# Mutating a nanobody against a sigma-70 region 2 protein

A glutamate on an acidic helical surface, met by the starting nanobody's CDR2, is the landmark of this site. The target is an RNA polymerase sigma-70 region 2 domain-containing protein from Segetibacter aerophilus.

Target: MTKSKIMRSSVEEDLLKVLLNNPSDGITELYDVYASVIYGSILKTVNDTDKASDILLEVFKEFIARVKAAQIGEETIFFCLYKIAQRIK

Starting nanobody: EVQLVESGGGLVQPGGSLRLSCTASGMTSSRNVMGWYRQAPGNQRELAATIFRGGSTRYADSVKGRFTISRDKNTVYLQMNSLKPEDTAVYYCHLFAVGGGGETLDYWGQGTQVTVSS

Predicted complex (target, then binder):
């Protein structure tokens, strides 16, 4: 897995700005970039497509809540999503 | 190795148009985000436009309605209409993707100069 201090891409910085200003404006792009790779990670652990889909939804909901609370550190968006997924399962 | 090759920059009068293109080669990820960032002298690099794999687009407020980003596979285009002197900058093609193991894939072109001047 990636190191926790890997710098964000300009795309990730731009996405975080959009989500902070109005979360509904950036959700489609967030899902477009990250949903399949995070889903794959969840599925490896739970081996159940319906359950993995439910967990994926909760992961994104929790991530948005953390953005609103300014609780996103220096980590990449992928790593934040990955850690949330690890906690929920 | 991913390489980004830009073209289409140049000198144009205010109100004119230019079309930038950028082709990515060496790609291993199909879920990439491509776009254009620009940097004027004395300024930080800033977003001009991005396009996501699903077709969603984003634009800086300063270019909305004048610039249109589009893509055909691994080539991204930026149609720039109604150009203003304020659009003068080096325009950089950008590619972002998340690898299968979660790694950040982040690539920049060498840049192409756009100059809008009478």
């Amino acid at each position: 897995m990636t190191k926790s201090k890997i710098m964000r891409s300009s795309v990730e910085e731009d996405l975080l700005k959009v989500l902070l200003n109005n979360p509904s404006d950036g959700i489609t792009e967030l899902y477009d970039v990250y949903a399949s790779v995070i889903y794959g990670s969840i599925l490896k652990t739970v081996n159940d497509t319906d359950k993995a889909s439910d967990i994926l939804l909760e992961v994104f909901k929790e991530f948005i809540a953390r953005v609103k609370a300014a609780q996103i550190g220096e980590e990449t968006i992928f790593f934040c999503l990955y850690k949330i997924a690890q906690r929920i399962k | 190795e991913v390489q980004l090759v830009e073209s289409g920059g140049g000198l144009v009068q205010p109100g004119g148009s230019l079309r930038l293109s950028c082709t990515a080669s060496g790609m291993t990820s199909s879920r990439n985000v491509m776009g254009w960032y620009r940097q004027a002298p004395g300024n930080q690099r800033e977003l001009a436009a991005t396009i996501f794999r699903g077709g969603s687009t984003r634009y800086a407020d300063s270019v909305k309605g004048r610039f249109t980003i589009s893509r055909d596979k691994n080539t991204v285009y930026l149609q720039m209409n109604s150009l203003k002197p304020e659009d003068t900058a080096v325009y950089y093609c950008h590619l972002f993707a998340v690898g299968g193991g979660g790694e950040t894939l982040d690539y920049w072109g060498q840049g192409t100069q756009v100059t809008v001047s009478s």

All structures and binding changes here come from a model's assessment of each interface, not from measurement. Numbering is sequential along each chain. Each mutant is compared with the parent sequence, the best design so far.

## 1. G54R/F96W

In CDR2, Gly54's backbone hydrogen-bonds to target Asp32, while CDR3's Phe96 lies against target Ser9, Val11 and Glu12. What does enlarging both do?

Prediction: The mutant is predicted to bind better and becomes the parent sequence. The pose shifts: Arg54 lies along target Thr28, Glu29 and Asp32, and Trp96 reaches target Val33. Added packing may help, but neither mutation can be credited alone.

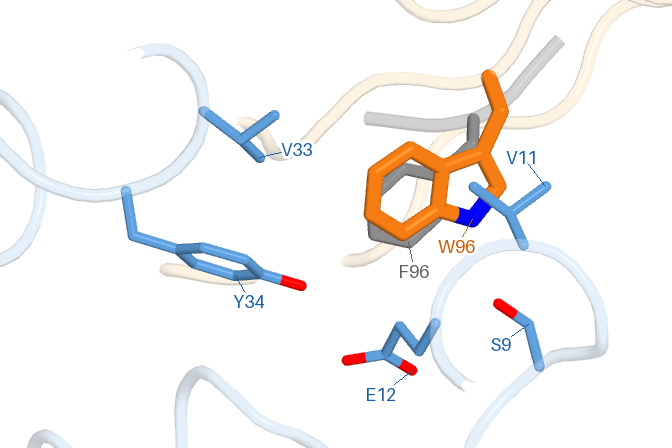
F96W near target Val11, Glu12 and Val33, with the old side chain gray, the new orange and target residues blue. In every panel, a dashed line is a polar contact in that particular model; a bond that most other predictions lack is treated as absent in the text.

## 2. R58K

CDR2's Arg58 now salt-bridges target Asp14 and touches Val18 and the like-charged Lys17. Can lysine substitute?

Prediction: Predicted affinity decreases sharply. Lys58 loses the salt bridge and the Val18 contact yet stays near Lys17, probably keeping the repulsion without the compensation.

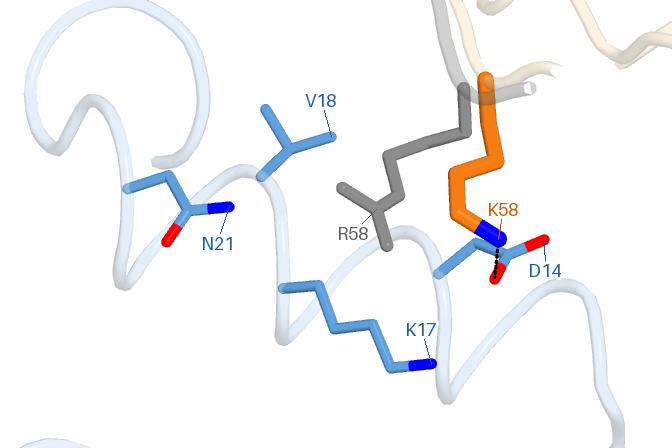
R58K near target Asp14, Lys17 and Val18.

## 3. R31H/G102Q

CDR1's Arg31 salt-bridges target Asp32, and CDR3's Gly102 grazes target Val37 and Phe78. How do histidine and glutamine fare?

Prediction: The calculation strongly disfavors them, and no reliable pose emerges. Shorter, mostly neutral histidine may give up the salt bridge, but either mutation could be responsible.

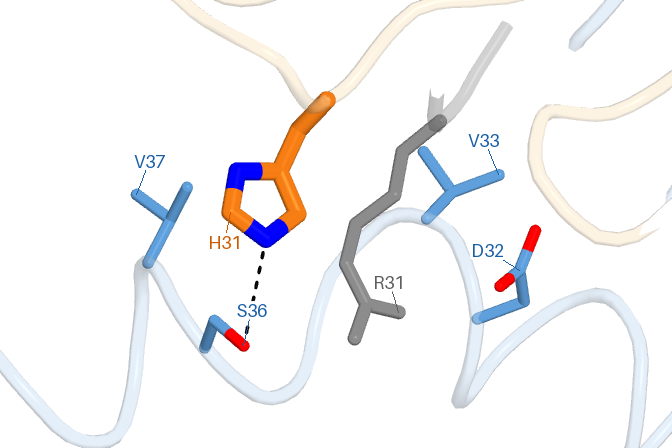
R31H near target Asp32 and Ser36.

## 4. S29F

CDR1's Ser29 has no lasting contact with the target. Does an aromatic ring matter here?

Prediction: Predicted affinity is essentially unchanged, and the mutation is not kept. Phe29 also stays clear of the target.

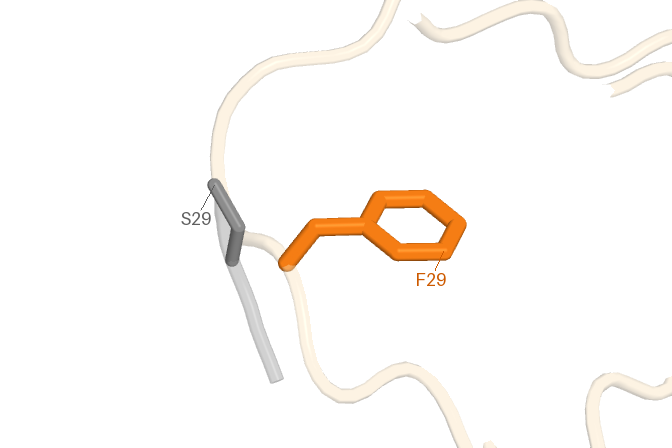
S29F, with no target residue close enough to draw.

## 5. R58S

Arg58 pairs with target Asp14 beside Lys17. What if it becomes small and neutral?

Prediction: This mutant is expected to be a stronger binder and becomes the parent sequence. Ser58 hydrogen-bonds to Asp14, while nanobody Leu47 and Thr50 settle against target Ser10 and Asp14, respectively. Serine probably satisfies the aspartate without repelling Lys17.

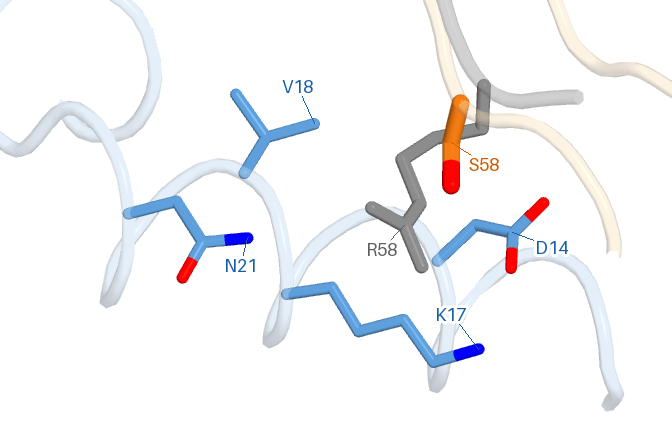
R58S near target Asp14 and Lys17.

## 6. T104N

CDR3's Thr104 holds no steady contact with the target. What does asparagine offer?

Prediction: The predicted effect is negligible, so the parent sequence stays. Asn104 hydrogen-bonds to target Glu12, perhaps merely replacing a bond to water.

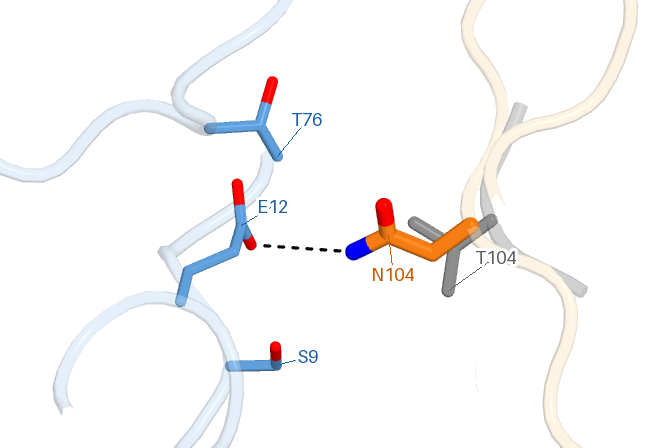
T104N near target Ser9, Glu12 and Thr76.

## 7. R54P

Arg54 rests on target Thr28, Glu29 and Asp32, with a backbone hydrogen bond to Glu29. How does proline compare?

Prediction: The mutant is predicted to bind far worse. Pro54 loses steady contact, and nanobody Arg53 switches its salt bridge from target Asp32 to Glu29. Proline lacks both arginine's reach and a backbone NH, which may explain the loss.

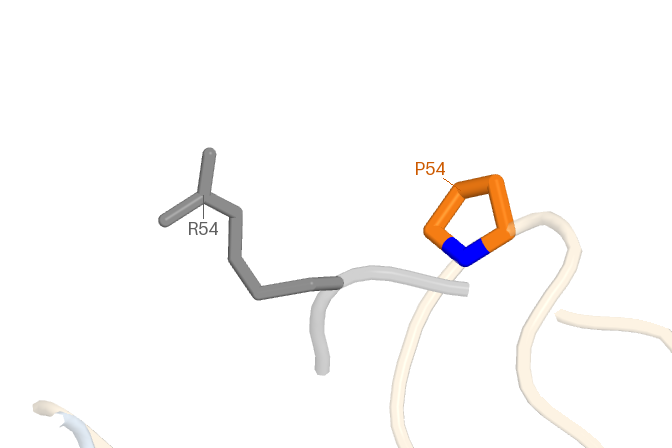
R54P, with the old binder laid onto the new pose and no target residue close enough to draw.

## 8. G100A/T104N

In CDR3, Gly100 brushes target Val37, and Thr104 has no steady partner. What follows from changing both?

Prediction: The calculation is indifferent, and neither mutation is kept. Ala100 still only brushes Val37, and Asn104 merely skims target Glu12 and Thr76.

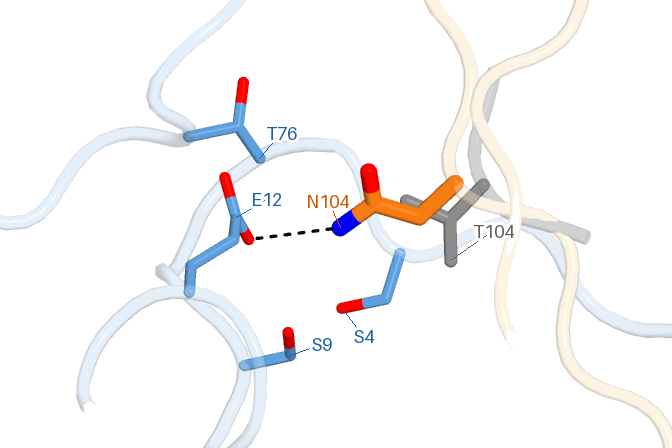
T104N near target Glu12 and Thr76.

## 9. S56Y/S58T/G102S

CDR2's Ser56 touches target Val18 and hydrogen-bonds to Glu29, Ser58 bonds to target Asp14, and Gly102 grazes target Val37 and Phe78. What happens when all three grow?

Prediction: The predicted effect is strongly negative, and the model finds no dependable pose. Tyrosine may crowd the Glu29 contact, though the mutations cannot be separated.

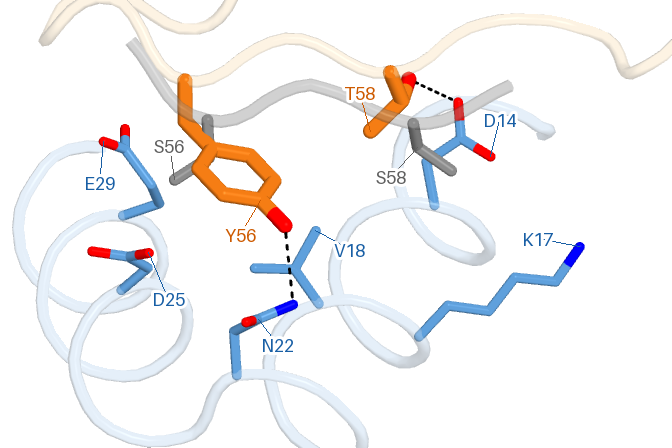
S56Y/S58T near target Asp14, Val18 and Glu29.

## 10. R54S

Arg54 stretches across target Thr28, Glu29 and Asp32. Will serine serve?

Prediction: A much weaker binder is expected. Ser54 hydrogen-bonds to Glu29, but the packing disappears, as does nanobody Gly55's backbone bond to Glu29. Together with proline, this suggests that a long side chain matters, perhaps helped by positive charge.

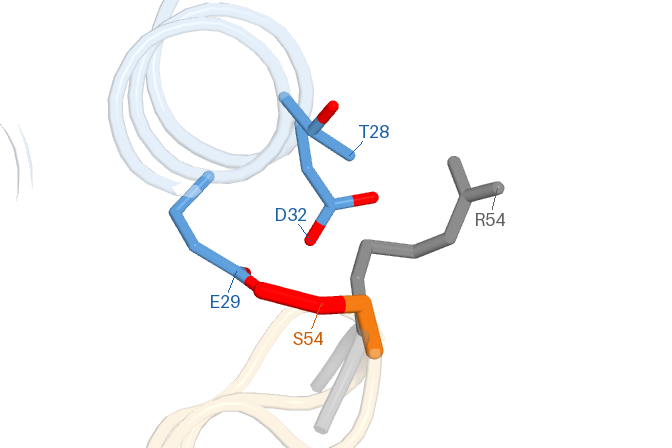
R54S near target Thr28, Glu29 and Asp32.

## 11. V33L/H94Y

CDR1's Val33 rests on target Val11, which CDR3's His94 only just reaches. What does more bulk do?

Prediction: Predicted affinity decreases greatly. Both new residues touch Val11, but nanobody Thr50 and Ser56 lose packing against target Asp14 and Val18, respectively. The bulk may displace CDR2.

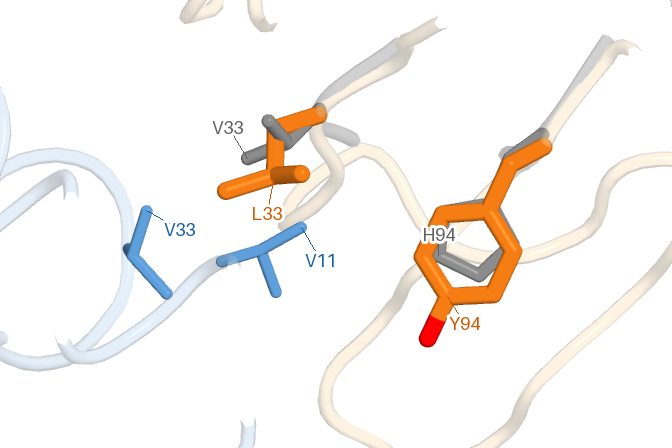
V33L/H94Y near target Val11 and Val33.

## 12. W96D

Trp96 covers target Val11, Glu12 and Val33. How does aspartate fare?

Prediction: It is heavily disfavored by the calculation. Asp96 retains only Val11. A small acid probably covers the valines poorly and may repel Glu12.

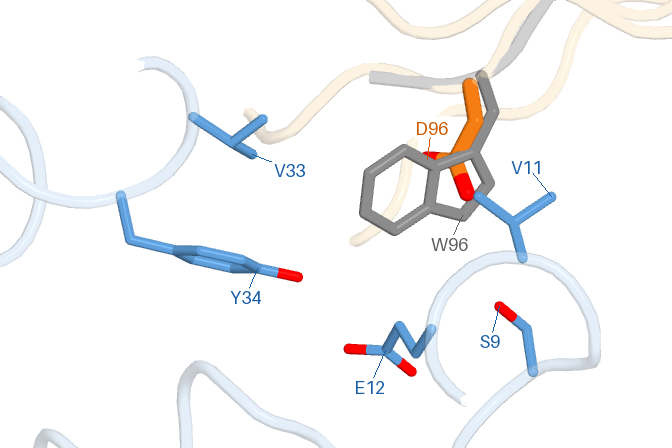
W96D near target Val11, Glu12 and Val33.

## 13. G100A

Gly100 lightly touches target Val37. What does an added methyl group do by itself?

Prediction: The mutant is predicted to bind about equally well and is set aside. Ala100's contact remains marginal.

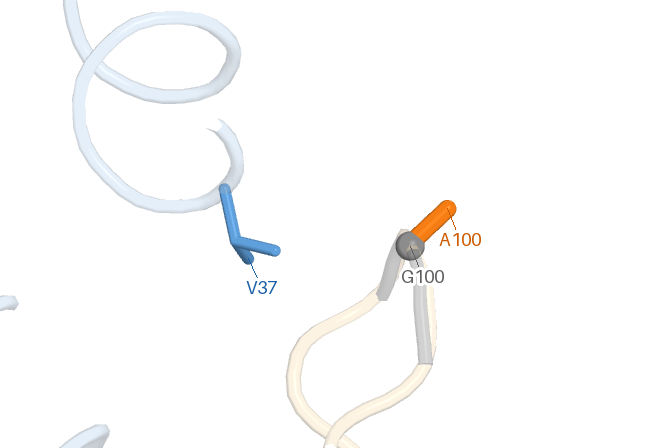
G100A near target Val37.

## 14. S29F/N32Y/T104N

Ser29 and Asn32 in CDR1, like Thr104 in CDR3, lack steady target contacts. Does changing them together matter?

Prediction: Predicted affinity increases, making this the parent sequence. Asn104 hydrogen-bonds to target Glu12, while neither new ring makes steady contact. Nanobody Phe52 and Val98 gain target Val11 and Val33, respectively. S29F and T104N each made little difference alone, so N32Y or the combination may act indirectly; the contacts do not settle it.

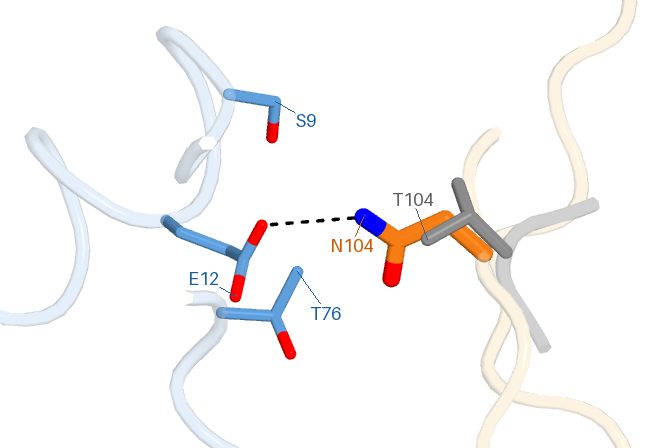
T104N near target Ser9, Glu12 and Thr76.

## 15. F52Y/G102P

CDR2's Phe52 nestles among target Val11, Asp14, Leu15, Val18 and Glu29, while Gly102 grazes target Val37 and Phe78. What do tyrosine and proline bring?

Prediction: The calculation strongly disfavors the pair. Tyr52 hydrogen-bonds to Asp14 and Leu15's backbone but leaves Val11 and Val18; Pro102 meets target Phe78 and Phe79. Lost hydrophobic packing or a stiffened CDR3 could be responsible.

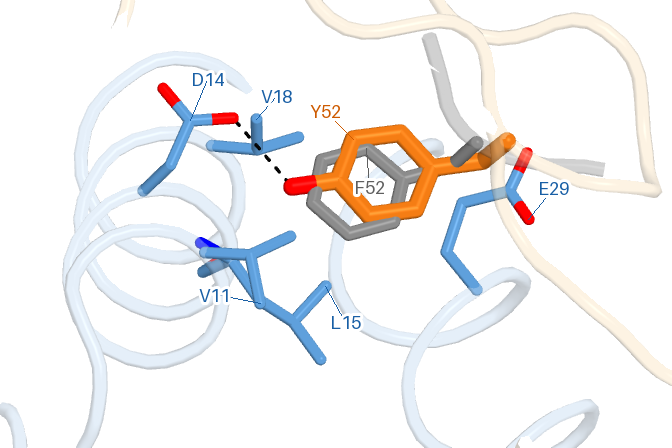
F52Y near target Val11, Asp14, Leu15 and Val18.

## 16. F52P/S58R

Phe52 spans target Val11, Asp14, Leu15, Val18 and Glu29, and Ser58 hydrogen-bonds to Asp14. What if proline arrives and arginine returns?

Prediction: The predicted effect is large and negative. Arg58 restores the Asp14 salt bridge, but Pro52 touches only Glu29. Losing the aromatic ring is a likely cause, although arginine already trailed serine at position 58.

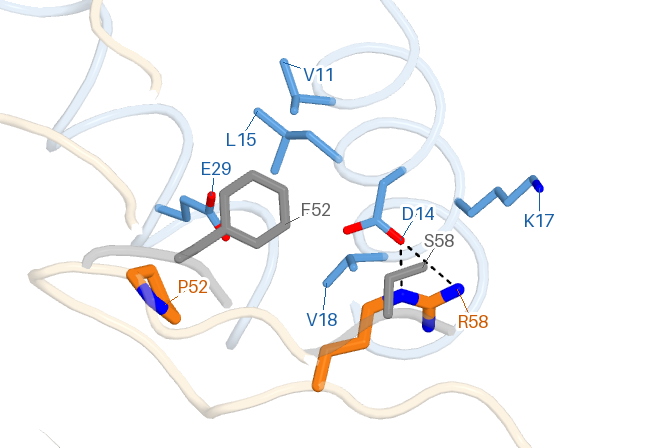
F52P/S58R near target Val11, Asp14, Val18 and Glu29.

## What the target wants

Mutant 14 is the best overall, carrying S29F/N32Y/G54R/R58S/F96W/T104N. It is predicted to bind far better than the starting nanobody, with a confidently modelled interface.

Final sequence: EVQLVESGGGLVQPGGSLRLSCTASGMTFSRYVMGWYRQAPGNQRELAATIFRRGSTSYADSVKGRFTISRDKNTVYLQMNSLKPEDTAVYYCHLWAVGGGGENLDYWGQGTQVTVSS

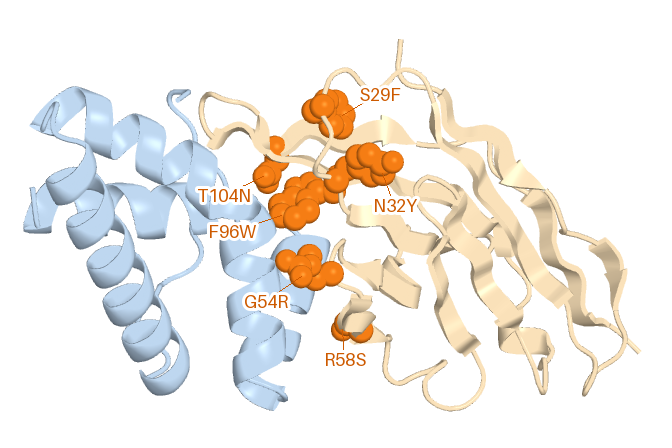
The final complex, with the target pale blue, the nanobody pale orange and side chains that differ from the start as orange spheres.

The predictions favor aromatic cover for the target's hydrophobic residues: nanobody Phe52 over Val11, Leu15 and Val18, and Trp96 over Val11, Val33 and Tyr34. Around target Glu29 and Asp32, they favor a long arginine at nanobody position 54, with Arg31 and Arg53 supplying salt bridges to Asp32. Small hydroxyl side chains suit the remaining acidic contacts: Ser56 for target Glu29, and Thr50 and Ser58 for target Asp14.

The calculation argues against short side chains at nanobody position 54, aspartate at 96, positive charge at 58 beside target Lys17, and added bulk at 33 and 94 together. Every mutant replacing Phe52 or Gly102 is also disfavored, although neither position is tested alone.